Engineer: The target is DNA polymerase III subunit chi from Betaproteobacteria.

Target sequence: MTEVAFHFNAPDKLAYACRLLRKAVMQGSRVVVTAPAELLARLDVLLWTFSQTDFVAHVRLPMRHAPQAGMVTTLALTPVVLADDASAPDVPHRQVLLNLGSDMPRGFTTYARVIEVVSLDDEDRQLARDRWKSYTAQGYAIVRHDLQLAS

Starting minibinder: MIPRTFRERFRLALELMALSGDVRAFARRRPREFRRFYEGFREEAEREGYEEDFREVLREVIR

A model of the two together, with the target as the first chain:
């Protein structure tokens, strides 16, 4: 059964996502990030540029062009996938789903783990409460991580 | 958990840039991203003694 965690009070969702993804890749995890396309575009830029010494290998789906014949292996080896539709058949792995958006992530039951990220913004927190209620109504136990308690 | 070799990491990064085109097109379209990536790997190659691997992987992926 999918494990669900909520990471609350992120002062900057994208900065937090970069740090979380770097750690996950270093530990051998494979992560799919789902969010609205505009937010994924911003994350893509940050993942290329946020660290000179620790490249976070990632791909954004859907691709702008069809992959060349030799690129299927490259996609299968890529630990981080940015996908606005986490249920899409071209997503190459289903270990961890990181949701940076406001909607229930599509296809989350096919993932071993879901991580929900919630900012300090009031509207974002309200929408996250709606997702929390949906998870608990479906019988998921939720683990909480309050990011502001680590001061 | 297990870190990839310099060649494997550098090749994967170049192939991701070339995923729907080529590395030169990526560099023209996204020059800041390319520069940060390229300088990071070049500096590691010089520091750790992988300069030949750096040149070889570039030739294999770009031409």
């Amino acid at each position: 059964m999918t494990e669900v965690a909520f990471h609350f009070n992120a002062p900057d969702k994208l900065a937090y996502a970069c740090r979380l993804l770097r750690k996950a890749v270093m530990q051998g995890s494979r992560v799919v990030v789902t969010a609205p396309a505009e937010l994924l575009a911003r994350l893509d830029v940050l993942l290329w540029t946020f660290s000179q010494t620790d490249f976070v290998a990632h791909v954004r789906l859907p691709m702008r062009h069809a992959p060349q014949a030799g690129m299927v292996t490259t996609l299968a080896l890529t630990p981080v996938v940015l996908a606005d539709d986490a249920s899409a058949p071209d997503v190459p792995h289903r270990q961890v789903l990181l949701n940076l958006g406001s909607d229930m992530p599509r296809g989350f039951t096919t993932y071993a783990r879901v991580i929900e990220v919630v900012s300090l913004d009031d509207e974002d927190r309200q929408l996250a409460r709606d997702r929390w209620k949906s998870y608990t109504a479906q019988g998921y136990a939720i683990v909480r991580h309050d990011l502001q308690l680590a001061s | 958990m297990i870190p990839r070799t310099f060649r494997e990491r550098f090749r994967l990064a170049l192939e991701l840039m070339a995923l729907s085109g080529d590395v030169r097109a990526f560099a023209r379209r996204r020059p800041r991203e390319f520069r940060r990536f390229y300088e990071g790997f070049r500096e590691e190659a010089e520091r750790e003694g992988y300069e030949e691997d750096f040149r070889e992987v570039l030739r294999e992926v770009i031409r």

Analyst: All structures here are computed, and the binding effects estimated from them have not been measured experimentally.

Engineer: What does the binder replacement S20V do?

Analyst: Its predicted effect is neutral. This loop serine only grazes target R64 and H65, and valine makes no lasting contact. The starting design remains the running best.

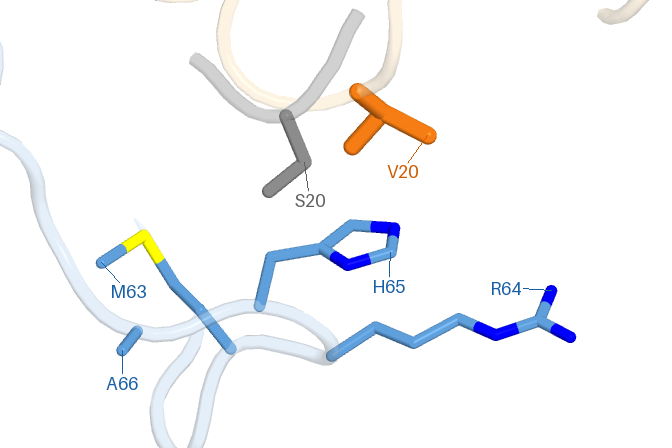
S20V is shown near target R64 and H65, with the old side chain gray, the new one orange and target residues blue. Each close-up shows one of several predicted models, with close polar atoms joined by dashes; a bond that most other predictions lack is treated as absent in the text.

Engineer: And E39V, in helix 3?

Analyst: The prediction is essentially unchanged. Both side chains merely brush target Q52. A close approach between positive charges, binder R29 and target R64, disappears without evident benefit.

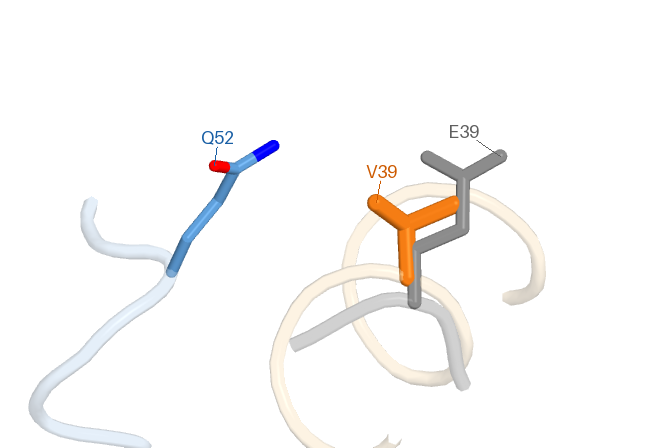
E39V is shown beside target Q52.

Engineer: What about E39D at the same position?

Analyst: That is also predicted to be neutral. The shorter aspartate loses the faint contact with target Q52, which apparently contributes little.

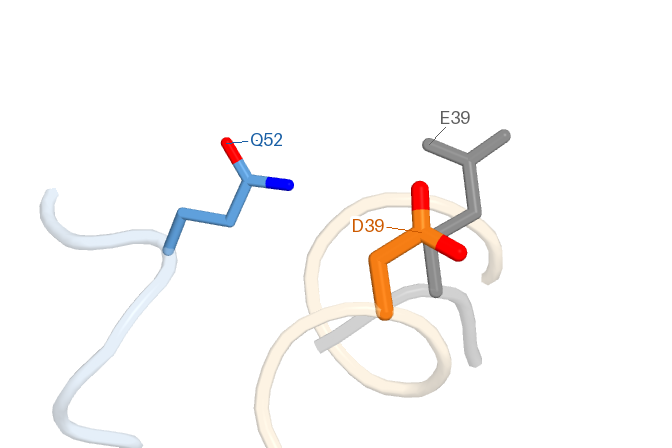
E39D appears with target Q52.

Engineer: How does E43N fare, one turn further along?

Analyst: It makes no appreciable predicted difference. Glutamate and asparagine both just skim target Q52, so the start is still the running best.

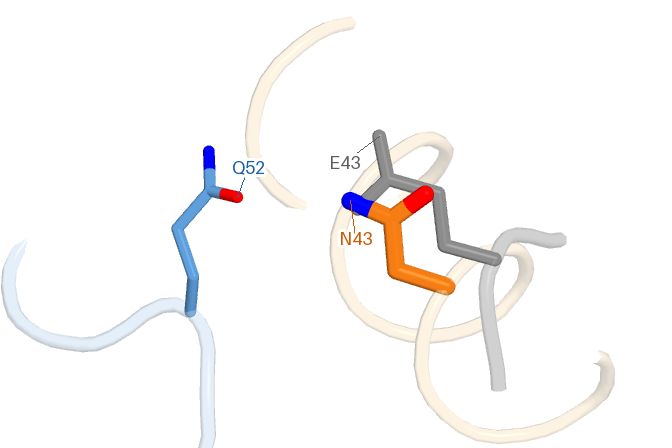
E43N is drawn next to target Q52.

Engineer: What happens with F37V, also in helix 3?

Analyst: The predicted effect is strongly positive, and this variant becomes the running best. Phenylalanine hardly engages target W48, whereas valine nestles against both W48 and F55. The smaller side chain probably fits these aromatic rings better. Binder R29 also parts from target R64, but that happens with E39V too, so packing is the likelier explanation.

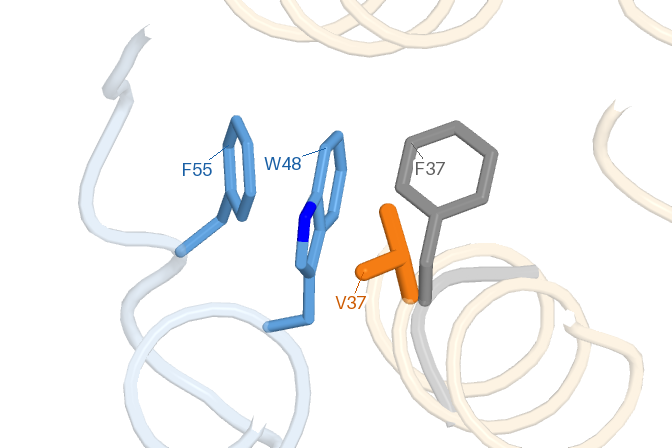
F37V is shown with target W48 and F55.

Engineer: With V37 in place, what does L19K do in helix 1?

Analyst: Its predicted effect is negative, so leucine stays. Lysine reaches the same target residues, V59, M63 and M71. All are nonpolar, suggesting that the cost comes from bringing a charge to a hydrophobic patch.

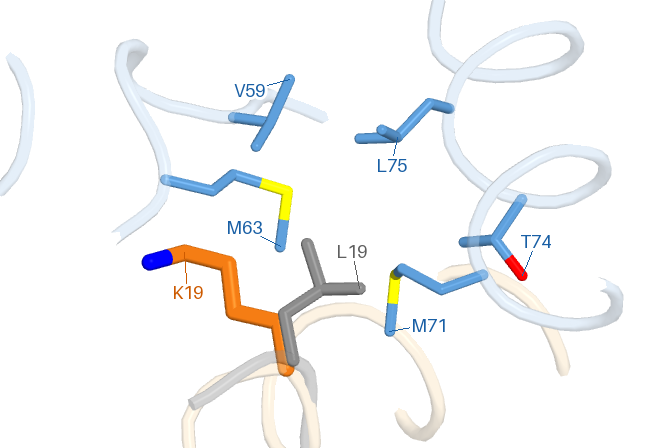
L19K appears among target V59, M63 and M71.

Engineer: And M1S, in the binder's opening loop?

Analyst: The effect is predicted to be positive, and S1 joins the running best. Methionine has no stable target contact, while serine lightly touches target R30 and L77. Elsewhere, binder E43 gains a hydrogen bond to target Q52. That may help, though the local contacts hardly explain the gain.

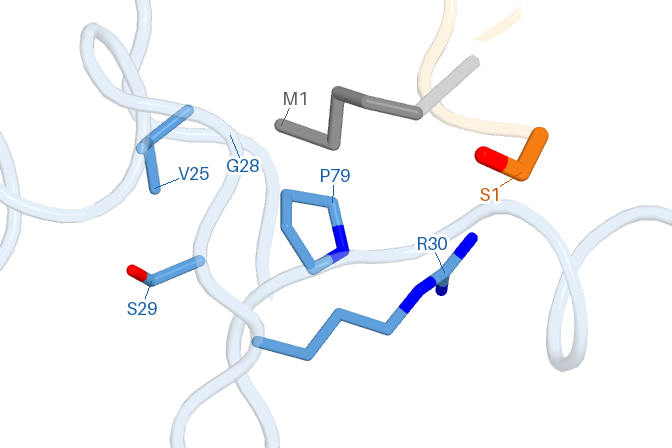
M1S is shown near target G28, R30 and P79.

Engineer: How does L12T in helix 1 compare?

Analyst: It has a large negative predicted effect. Leucine rests against target A57 and L77, while the shorter, more polar threonine scarcely reaches A57. Binder E15 gains contact with target M71, and binder E43 loses its hydrogen bond. Lost hydrophobic packing is probably the main cost, and L12 is retained.

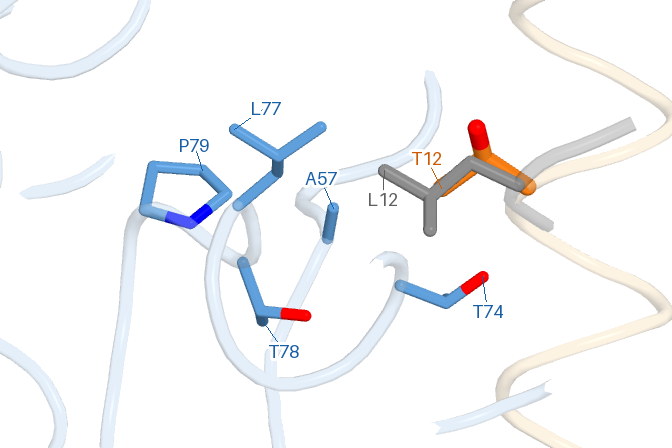
L12T is drawn with target A57, T74 and L77.

Engineer: What about R36K in helix 3?

Analyst: The predicted effect is neutral, leaving the running best as it is. Lysine keeps the contacts with target T49 and Q52 but lacks arginine's hydrogen bond to the T49 backbone. That bond therefore looks dispensable.

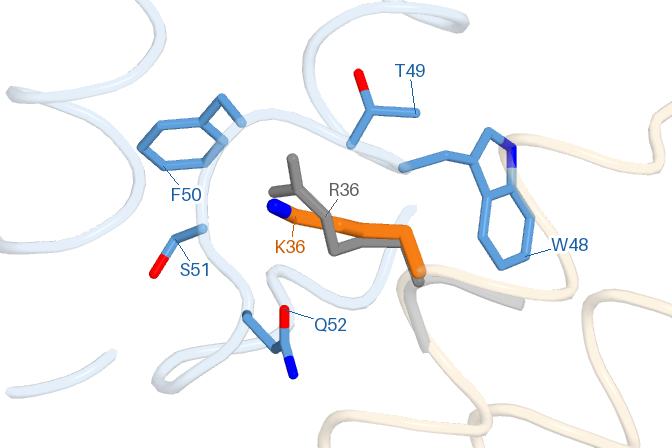
R36K appears beside target T49 and Q52.

Engineer: And F41I, further along that helix?

Analyst: The prediction is strongly negative, so F41 stays. Isoleucine still meets target F55, but binder L16 loses contact with that ring, binder F26 leaves target W48, and binder E43 loses its bond to target Q52. A new salt bridge from binder R9 to target D54 and contact between binder L16 and target H58 do not compensate. The phenylalanine may hold the surrounding interface in shape.

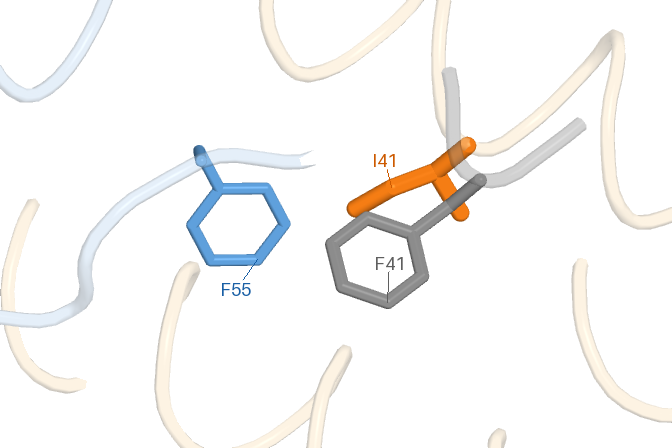
F41I is shown against target F55.

Engineer: What does I2T do in the opening loop?

Analyst: Predicted binding is about the same, and the replacement is not kept. Isoleucine lies against target G28, while threonine has no consistent partner, suggesting that this contact matters little.

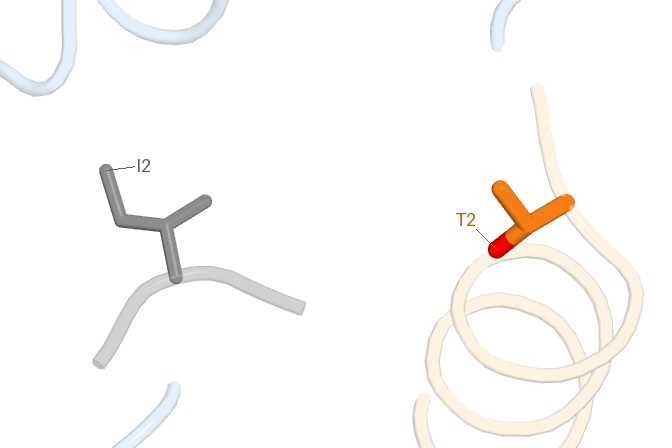
I2T is shown with the old binder overlaid on the new pose and no target residue close enough to draw.

Engineer: How about A13V in helix 1?

Analyst: The predicted effect is sharply negative, and alanine remains. Alanine sits against target F55, and valine touches W48 as well. Extra contact need not mean a better fit: the branched side chain may crowd this spot, and valine also favors helices less than alanine does.

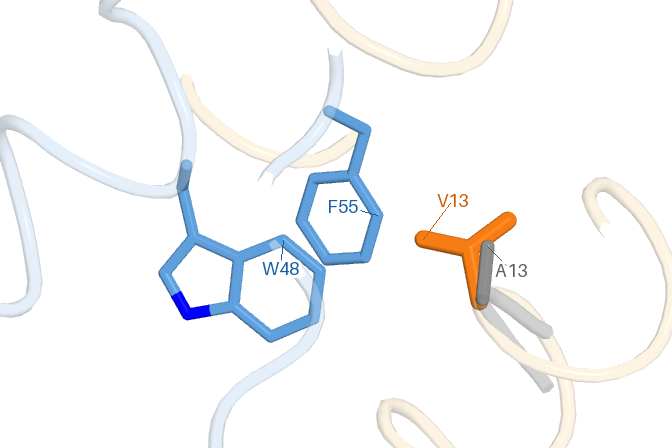
A13V appears with target W48 and F55.

Engineer: What happens with binder R30V, in the loop before helix 3?

Analyst: It comes out negative in the prediction, so arginine stays. Valine cannot form the salt bridge to target D44 and finds no steady substitute, which likely explains the decline. Binder E43 also loses its hydrogen bond, while binder I2 picks up target P79.

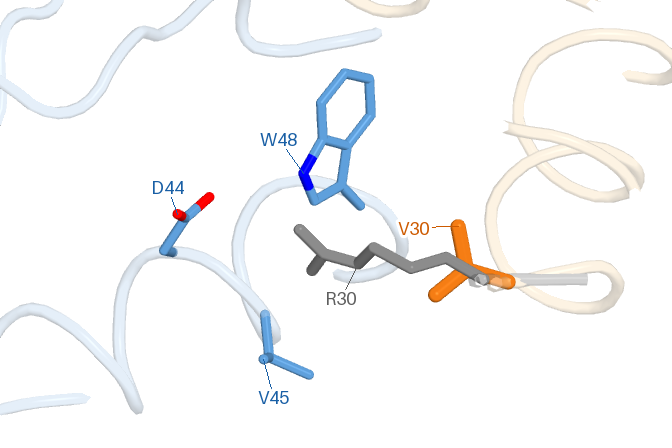
Binder R30V is drawn near target D44, V45 and W48.

Engineer: And I2Q?

Analyst: This variant is predicted to be neutral. Glutamine preserves the contact with target G28 and adds P79 without a clear advantage, so the running best keeps I2.

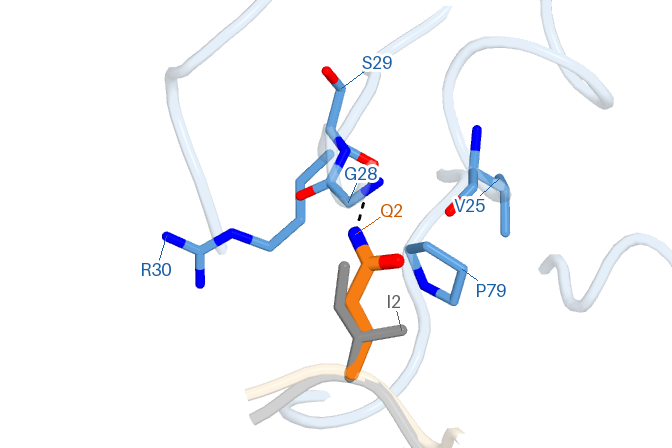
I2Q is shown beside target G28 and P79.

Engineer: What does L19G do?

Analyst: Its predicted effect is strongly negative, and L19 is retained. The variant cannot be placed reliably on the target, so its contacts are unknown. Glycine removes the side chain that covers target V59, M63 and M71, and may also loosen helix 1.

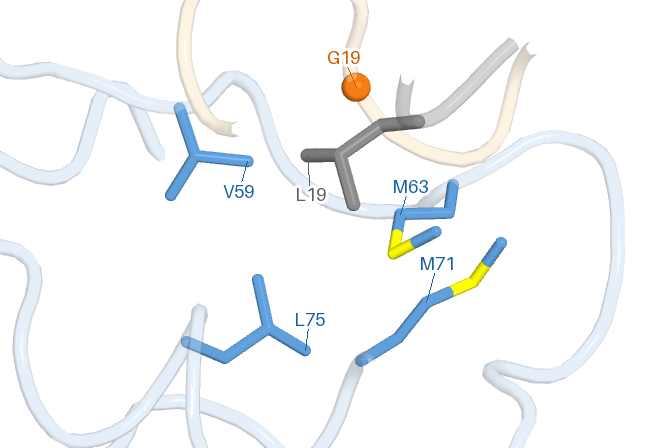
The L19G variant is overlaid on the earlier design's pose, near target V59, M63 and M71.

Engineer: How does the neighboring A18D fare?

Analyst: A negative effect is predicted, so A18 stays. Neither residue contacts the target consistently, but binder L19 loses touch with target V59. Aspartate, a poor helix former, may disturb that packing indirectly.

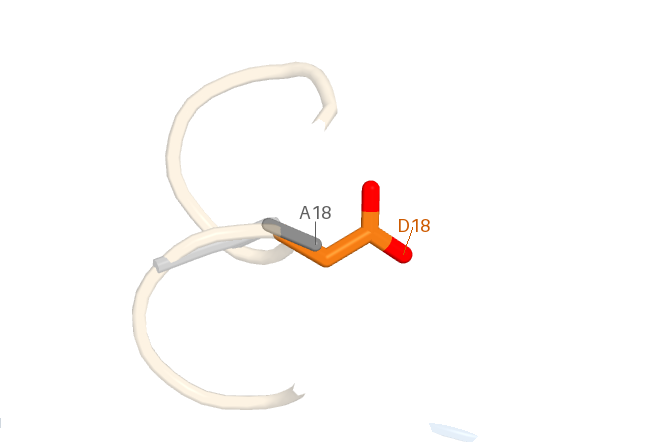
A18D is shown with no target residue near enough to draw.

Engineer: What about R36V?

Analyst: The predicted effect is positive, making this the running best. Valine keeps contact with target T49 and Q52 while giving up the hydrogen bond to the T49 backbone. Lysine loses that bond too without any gain, so the benefit may come from valine's compact, uncharged side chain. The contacts alone do not settle it.

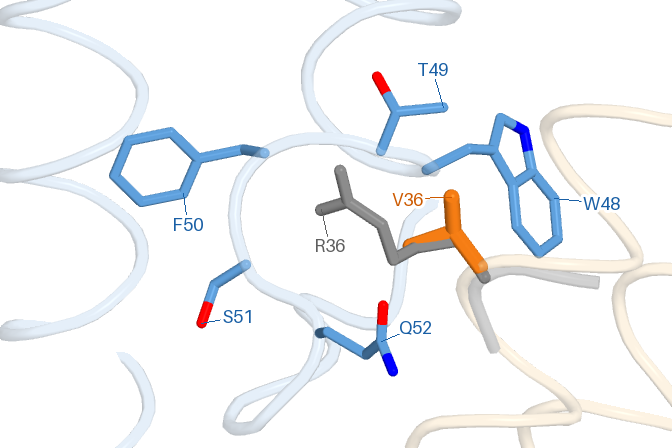
R36V appears next to target T49 and Q52.

Engineer: And D22G, in the loop after helix 1?

Analyst: The predicted effect is negligible, and D22 stays. Neither aspartate nor glycine makes a lasting target contact there.

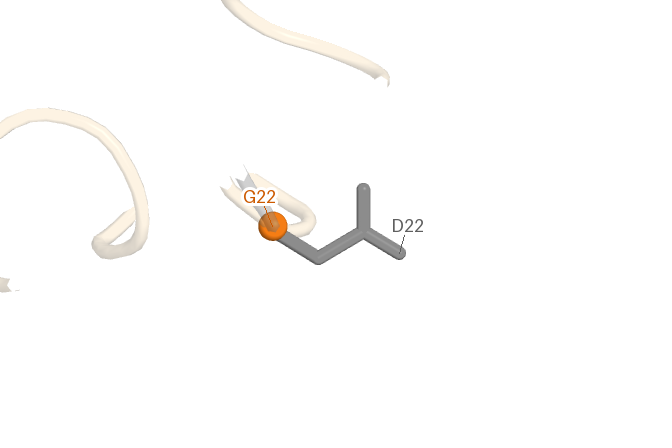
D22G is shown without target residues, as none lies close enough.

Engineer: Which design is best overall?

Analyst: The one combining M1S, R36V and F37V. Its predicted binding is far better than the start's, and its interface is modeled with confidence.

Final sequence: SIPRTFRERFRLALELMALSGDVRAFARRRPREFRVVYEGFREEAEREGYEEDFREVLREVIR

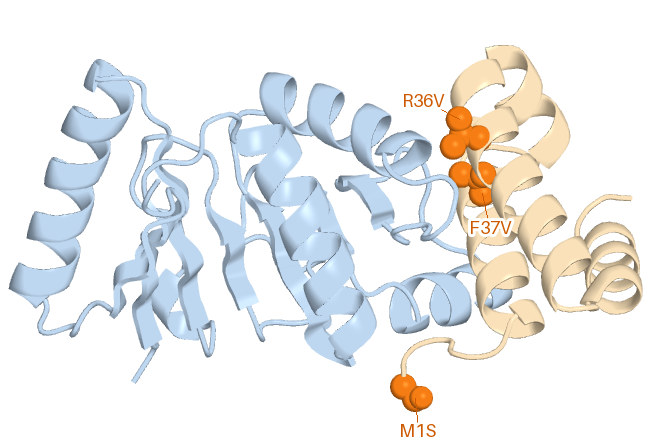
The final complex shows the target in pale blue and the binder in pale orange, with side chains that differ from the start as orange spheres.

Engineer: What does this target want from a binder?

Analyst: The predictions favor closely fitted hydrophobic side chains. Around target W48 and F55, that means a small alanine at binder position 13, a compact valine at 37 and an aromatic phenylalanine at 41. Binder L16, M17 and F26 also line this surface, though no variant tests them. Leucine is favored at binder position 12, against target A57 and L77, and at 19, against target V59, M63 and M71.

At the more polar sites, the predictions favor binder R30 paired with target D44, and binder V36 beside target T49 and Q52. Binder E15 and E43 add modeled hydrogen bonds to target T74 and Q52, respectively. Serine is preferred to methionine at binder position 1, while positions 2, 20, 22 and 39 tolerate the replacements tried.

For predicted binding, the changes to avoid in the binder are shrinking L12 or L19 or making them polar, enlarging A13, trading the F41 ring for isoleucine, placing aspartate at 18 and removing the R30 salt bridge.